The target was a pentapeptide repeat-containing protein from Nostoc.

Target sequence: MDAEELLRRYAAGERDFTRVDLEGSNLSGSNLSGSNLSRAQLAWVNLGGADLTGADLTGADLTGADLTGSDLTGADLTGADLTGADLTGNLMDNTLYCNTTLPDGAIIVEATYFD

Starting minibinder: EEYVIIKGGDVEFEIDKSKPNEENIRELLKNGISAEEVLKVFEEELSEEDRKFVAKIILSFYANGGQ

Folding the sequences together gives this model.
């Protein structure tokens, strides 16, 4: 599945994208709110400015992803790998970090909601 | 009060690992001390709530472009 097909299915009301492989895809500025992206392969994806509010990103591979300016409000990043990702300008109110790998490789082990 | 010395290249930081401080954490990160090292400094002496406080400062630092 490529980015164009993903967005077409989302517009048609589909929300279950578990384990989708979108590595390196351009999803900048897209609306993916409420999507189930658990265990998705999103390495090197461009999600800059994307709406990921309430998204399930548990166990997702986000290594090297561009998440600049994205809205992660209410998203679940449990078990996600953000190694090398760019989080500059993110909105992360009530975003859940648990066993989440941060851009420098550090792991937030304990369930932590950002304010 | 338990102080530890943390080296960032040629610079040394003296940190009270029983007392997390936002300004000290941001200073460590600005001087290239990794988030992993910062978390390790506090993991033994702090309550779960205080360790979450440290994690929140680190996340804020990333969101703020390394500040």
């Amino acid at each position: 599945m490529d980015a164009e097909e993903l967005l077409r299915r989302y517009a048609a009301g589909e929300r279950d994208f578990t384990r989708v492989d979108l590595e390196g895809s351009n999803l900048s500025g897209s609306n993916l709110s409420g999507s189930n992206l658990s265990r998705a392969q999103l390495a090197w994806v461009n999600l800059g400015g994307a709406d990921l509010t309430g998204a399930d990103l548990t166990g997702a591979d986000l290594t090297g992803a561009d998440l600049t300016g994205s809205d992660l409000t209410g998203a679940d990043l449990t078990g996600a790998d953000l190694t090398g990702a760019d989080l500059t300008g993110n909105l992360m109110d009530n975003t859940l970090y648990c066993n989440t790998t941060l851009p420098d490789g550090a792991i937030i082990v304990e369930a932590t909601y950002f304010d | 009060e338990e102080y530890v010395i943390i080296k960032g290249g040629d610079v040394e930081f003296e940190i009270d690992k029983s007392k997390p401080n936002e300004e000290n954490i941001r200073e460590l990160l600005k001087n290239g001390i990794s988030a992993e090292e910062v978390l390790k400094v506090f993991e033994e002496e702090l309550s779960e709530e205080d360790r979450k406080f440290v994690a929140k400062i680190i996340l804020s630092f990333y969101a703020n472009g390394g500040q």

All structures and binding effects described here were computed, not measured.

## Mutant 1

When introduced into the starting binder, p.Leu59Met/p.Gly65Glu was predicted to impair binding severely. Leu59, on helix 3, had rested against the target's Tyr97, Ile108 and Phe114, while loop residue Gly65 grazed its Thr88. The mutant could not be placed reliably. Flexible methionine may have suited that hydrophobic patch less well, but either edit could have been responsible.

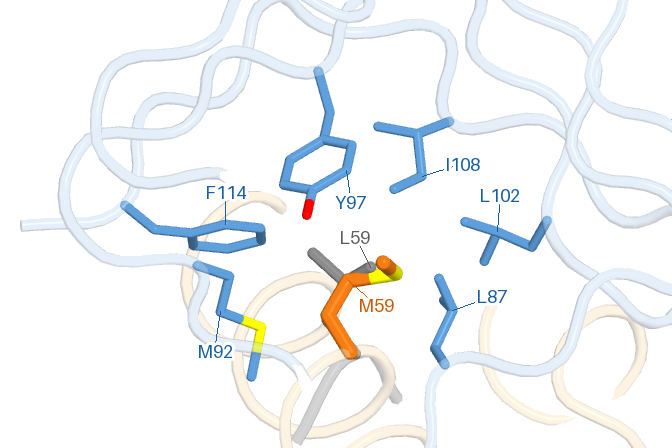
The p.Leu59Met edit, with the old side chain gray, the new one orange, and target residues including Tyr97, Ile108 and Phe114 blue. The close-ups each come from a single predicted structure, whose polar contacts are dashed; the discussion ignores those that don't recur across predictions.

## Mutant 2

Predicted affinity improved after p.Ala35Ser, and this mutant became the incumbent. Ala35, on helix 2, had hydrogen-bonded to target Asp104 through its backbone alone. Serine kept that bond and added another, its small hydroxyl being a natural partner for a carboxylate. That probably explained the gain, although binder Tyr62 traded a bond to the Asp104 backbone for packing against that residue.

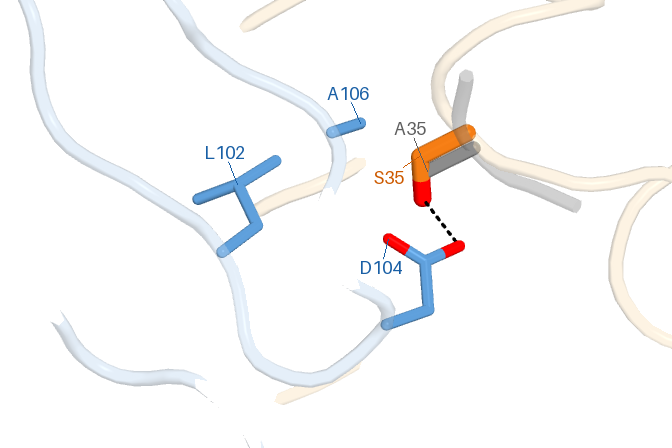
The p.Ala35Ser edit beside target Leu102, Asp104 and Ala106.

## Mutant 3

The modelled grip of p.Ala55Met/p.Tyr62Arg loosened drastically, leaving no trustworthy pose. On helix 3, Ala55 had touched target Ile108, while Tyr62 lay against target Leu87, Leu102 and Pro103 and hydrogen-bonded to Asp104. Arginine presumably replaced the aromatic ring poorly, though methionine may also have crowded the interface.

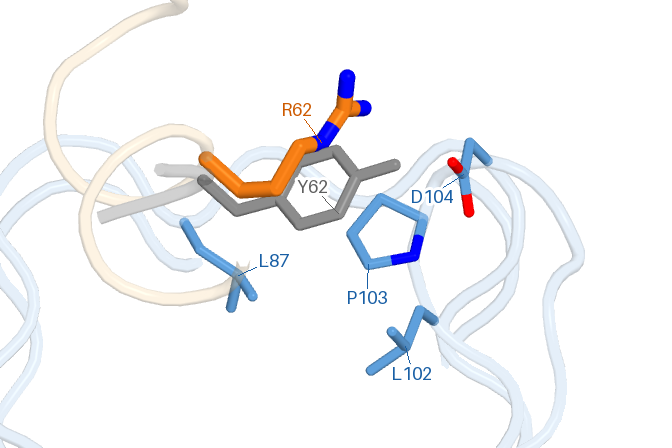
The p.Tyr62Arg edit among target Leu87, Leu102, Pro103 and Asp104.

## Mutant 4

Introducing p.Glu36Asp/p.Leu59Phe/p.Ser60Pro greatly impaired predicted binding. In the incumbent, Glu36 met target Ala106, Leu59 sat in the hydrophobic patch, and Ser60 touched target Phe114. No convincing complex emerged. Proline could have disrupted helix 3, and phenylalanine could have been too bulky, but the edits were not separated.

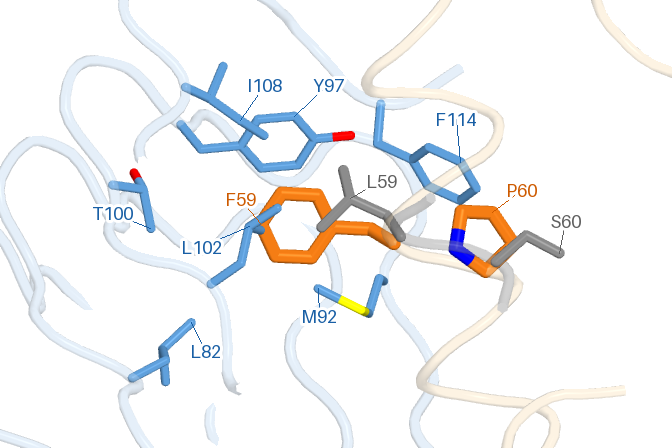
The p.Leu59Phe/p.Ser60Pro edits near target Met92, Tyr97, Ile108 and Phe114.

## Mutant 5

Computed affinity after p.Glu36Ala/p.Ala63Gln was essentially unchanged, so the incumbent stayed. Ala36 touched target Ala106, as glutamate had. On helix 3, Gln63 kept the main-chain bond to target Gly89, added one to the Asn90 backbone and leaned on Met92. Meanwhile binder Lys56 and Leu59 lost contact with target Phe114 and Met92, respectively, perhaps offsetting those gains.

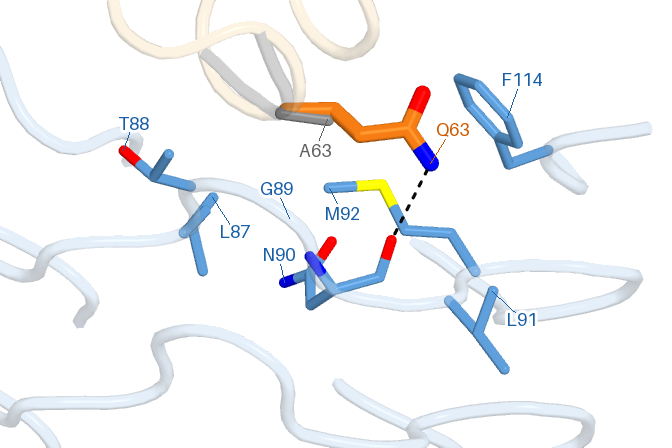
The p.Ala63Gln edit beside target Gly89, Asn90 and Met92.

## Mutant 6

The predicted hold of p.Lys52Tyr/p.Ser60Trp was far looser. On helix 3, Lys52 had hydrogen-bonded to the backbone of target Ala111 and touched Thr112, while Ser60 met target Phe114. The two large aromatics may not have fitted, although without a dependable pose that remained a guess.

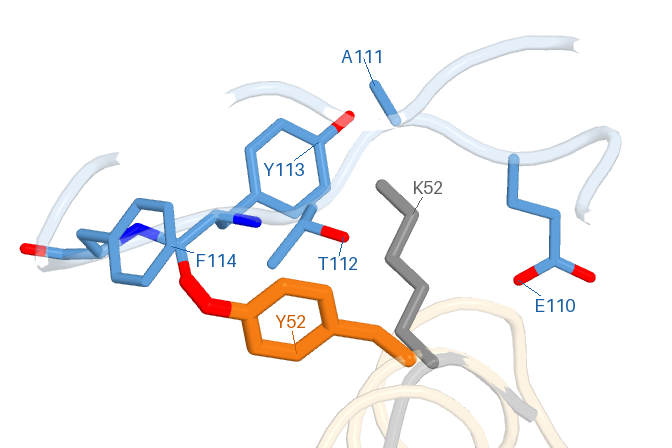
The p.Lys52Tyr edit near target Glu110, Ala111 and Thr112.

## Mutant 7

Placed in the incumbent, p.Glu48Asp/p.Leu59Phe was expected to weaken binding sharply. Glu48, on helix 3, had sat near the like charge of target Glu110, and aspartate preserved that charge. As with the earlier Phe59 mutant, no reliable complex formed, suggesting that the patch of target Met92, Tyr97, Ile108 and Phe114 accommodated leucine better than a rigid ring.

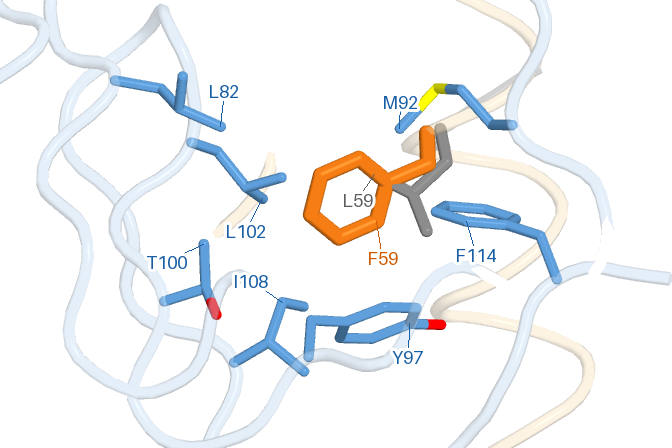
The p.Leu59Phe edit among target Met92, Tyr97, Ile108 and Phe114.

## Mutant 8

Modelled affinity rose after p.Ile33Val/p.Ala63Gln, and both edits were carried forward. Glutamine again reached beyond alanine to the target's Asn90 backbone and Met92, with the same losses elsewhere. Binder loop position 33 made no lasting contact before or after. The contacts did not explain why this pairing fared better than mutant 5, so glutamine alone could not be credited.

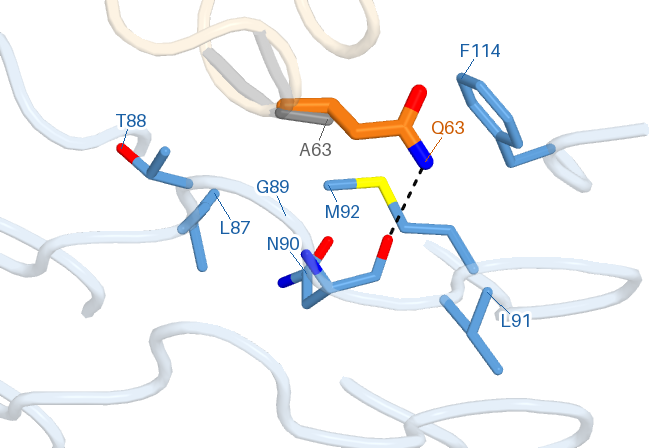
The p.Ala63Gln edit with target Gly89, Asn90, Met92 and Phe114.

## Mutant 9

The computed grip of p.Arg51Lys/p.Leu59Lys slackened greatly, and its placement became uncertain. Arg51, on helix 3, had formed a salt bridge with target Glu110, which lysine could in principle preserve. The likelier problem was Lys59, which would bring a charge into the target's hydrophobic patch.

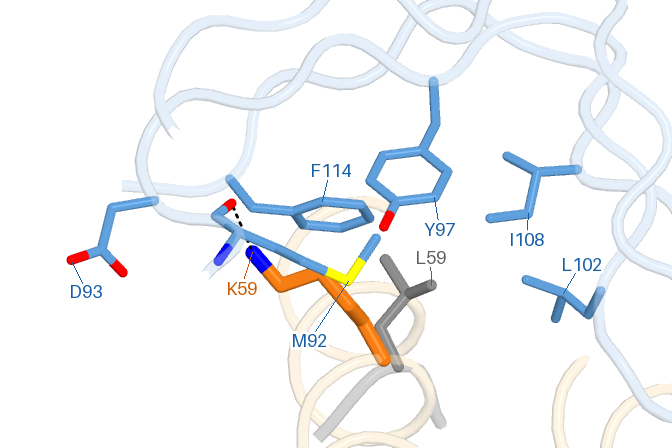
The p.Leu59Lys edit near target Tyr97, Ile108 and Phe114.

## Mutant 10

Adding p.Ser18Thr/p.Glu22Pro improved predicted binding and gave a new incumbent. Neither position 18, in a loop, nor 22, in helix 1, engaged the target steadily in either design. The contacts offered no explanation, though the more constrained residues might have steadied the binder's own fold.

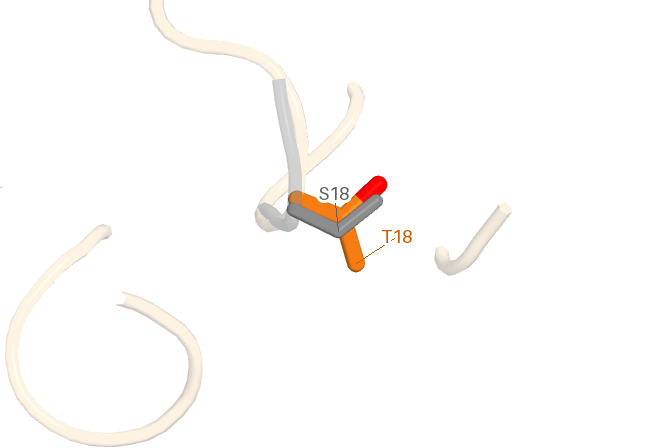
The p.Ser18Thr edit, with no target residue close enough to draw.

## Mutant 11

Expected affinity increased after p.Lys19Val/p.Asn24Leu/p.Glu36Ala, and all three edits were kept. Positions 19, in a loop, and 24, in helix 1, had no persistent target contact. On helix 2, Ala36 settled against target Ala106, which glutamate had by then only brushed. That nonpolar pairing may have helped, but the same edit had brought no evident gain in mutant 5.

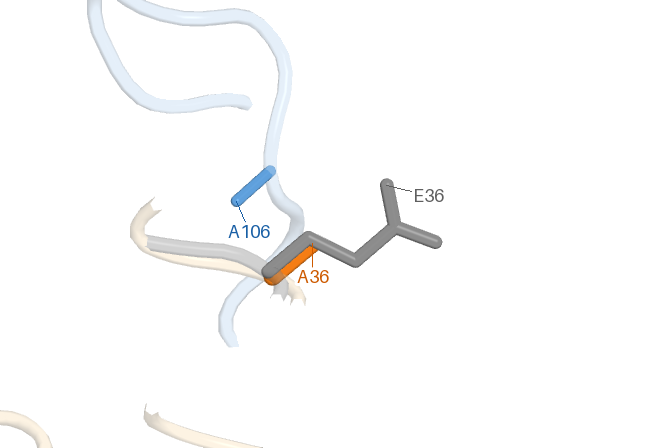
The p.Glu36Ala edit beside target Ala106.

## Mutant 12

The predicted grip of p.Glu2Met/p.Leu39Phe tightened, making it the incumbent. Leu39, on helix 2, had only skimmed target Ala106 and Ile107, whereas phenylalanine lay against Leu102, Ala106 and Ile108. Binder Ala36 and Tyr62 gave up their contacts with target Ala106 and Leu102, respectively. The larger ring plausibly covered these nonpolar strand residues better, although Met2, without steady target contact, could have contributed indirectly.

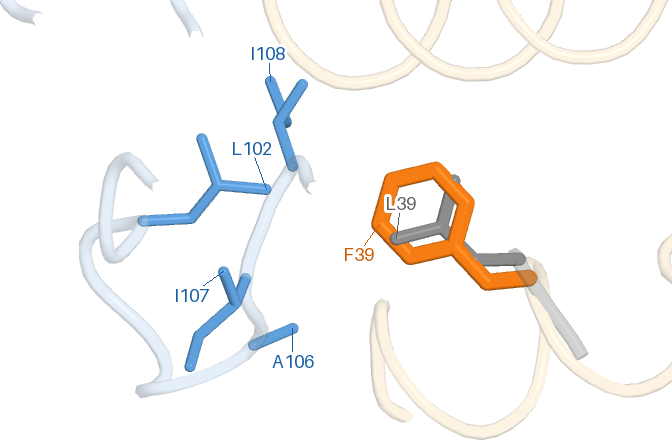
The p.Leu39Phe edit with target Leu102, Ala106, Ile107 and Ile108.

## Mutant 13

In this binder, p.Lys52Ile/p.Ile58Thr was predicted to impair binding. Ile52 touched target Thr112 but lost lysine's hydrogen bond to the Ala111 backbone. Position 58, also on helix 3, grazed target Leu102 either way, and binder Tyr62 regained its contact there. The missing bond may have mattered, as may threonine's poorer helix propensity.

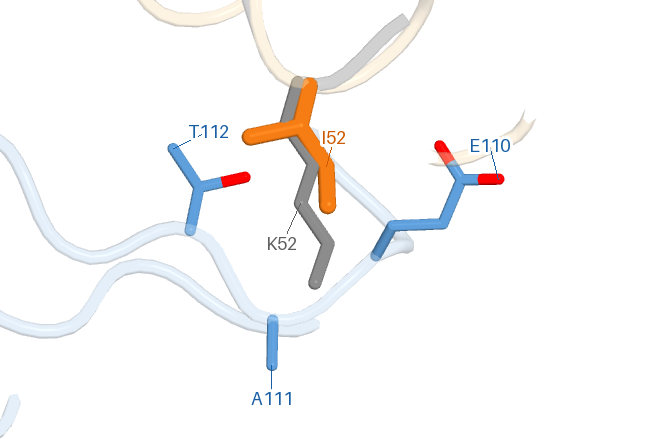
The p.Lys52Ile edit beside target Glu110, Ala111 and Thr112.

## Mutant 14

Computed affinity fell after p.Glu1Met/p.Ser35Ala. The binder's first residue made no stable contact in either form, while the reversion removed serine's extra bond to target Asp104. Binder Tyr62 shifted its packing from target Asp104 to Leu102, and binder Ala36 again met target Ala106. Together with mutant 2, this argued that the hydroxyl mattered.

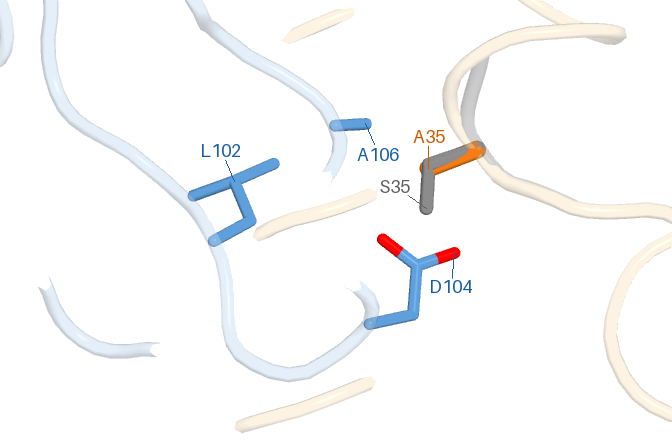
The p.Ser35Ala edit near target Leu102, Asp104 and Ala106.

## Mutant 15

The modelled hold of p.Ser35Asn/p.Gly65Asp weakened severely, with no credible pose. Asparagine may have been too large for serine's place beside target Asp104. Alternatively, the binder loop near target Thr88 may have needed glycine's flexibility, since mutant 1 had also put an acid there.

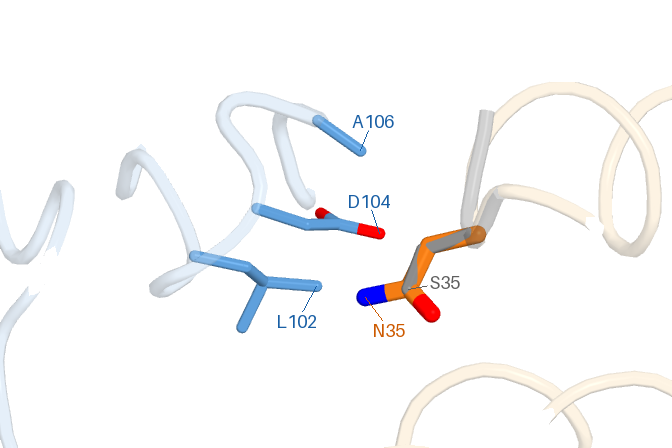
The p.Ser35Asn edit laid onto the incumbent's pose, beside target Leu102, Asp104 and Ala106.

## Mutant 16

Introducing p.Phe39Leu/p.Tyr62Arg was expected to impair binding heavily. It removed two rings, one covering target Leu102, Ala106 and Ile108, the other Leu87, Pro103 and Asp104, and the binder found no dependable position. Earlier incumbents had tolerated Leu39, so suspicion fell mainly on Arg62.

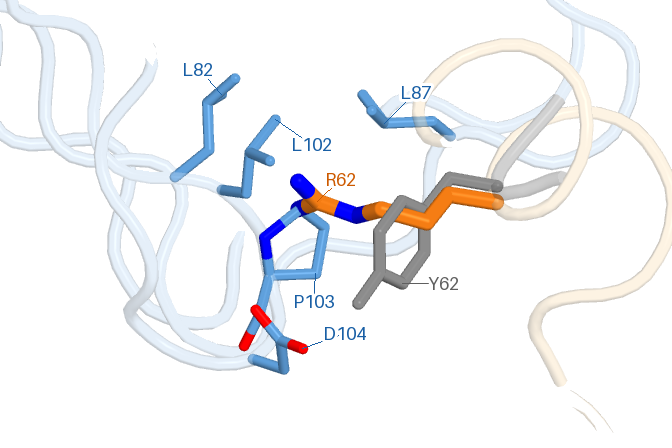
The p.Tyr62Arg edit laid onto the incumbent's pose, near target Leu87, Pro103 and Asp104.

## Mutant 17

Predicted affinity dropped steeply after p.Phe39His/p.Arg51Asp. Phenylalanine's nonpolar packing and arginine's salt bridge both vanished, and neither replacement held a steady contact. Histidine was probably too polar for that surface, and aspartate may have repelled target Glu110, but their shares could not be separated.

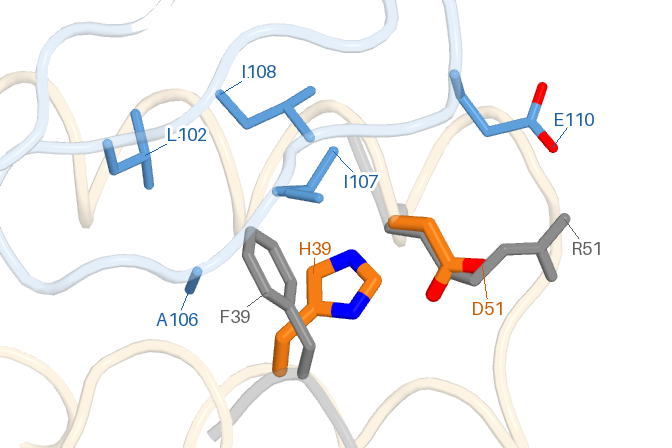
The p.Phe39His/p.Arg51Asp edits with target Leu102, Ala106, Ile108 and Glu110.

## What the predictions favored

Mutant 12 was the best design, with far better predicted binding than the start. It carried p.Glu2Met/p.Ser18Thr/p.Lys19Val/p.Glu22Pro/p.Asn24Leu/p.Ile33Val/p.Ala35Ser/p.Glu36Ala/p.Leu39Phe/p.Ala63Gln.

Final sequence: EMYVIIKGGDVEFEIDKTVPNPELIRELLKNGVSSAEVFKVFEEELSEEDRKFVAKIILSFYQNGGQ

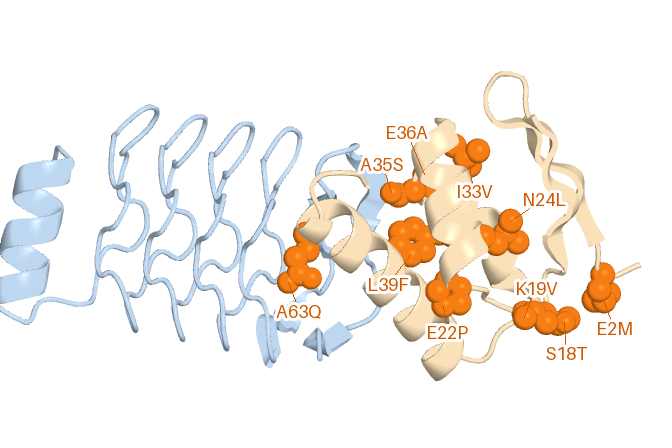
The final complex, with the target pale blue, the binder pale orange and side chains changed from the start as orange spheres.

Binder helices 2 and 3 carried the confidently modelled interface. The predictions favored hydrophobic cover for the target's strands: phenylalanine at 39 over target Leu102, Ala106 and Ile108, and leucine at 59 against target Tyr97, Ile108 and Phe114, flanked by small residues at 55 and 60. Target Asp104 was best served by a small hydroxyl at 35, the only edit tested alone, and by tyrosine at 62, whose ring also covered target Leu87 and Pro103.

Around that center, the favored design used long polar side chains. Binder Arg51 and Lys56 formed salt bridges with target Glu110 and Asp115, while binder Lys52 and Gln63 bonded to the target backbone at Ala111 and Asn90.

Although every loss came from combined edits, the predictions argued against replacing binder Leu59 or Tyr62, removing the hydroxyl at 35, making 39 polar or 52 hydrophobic, putting proline or great bulk at 60, and placing acids at 51 or 65.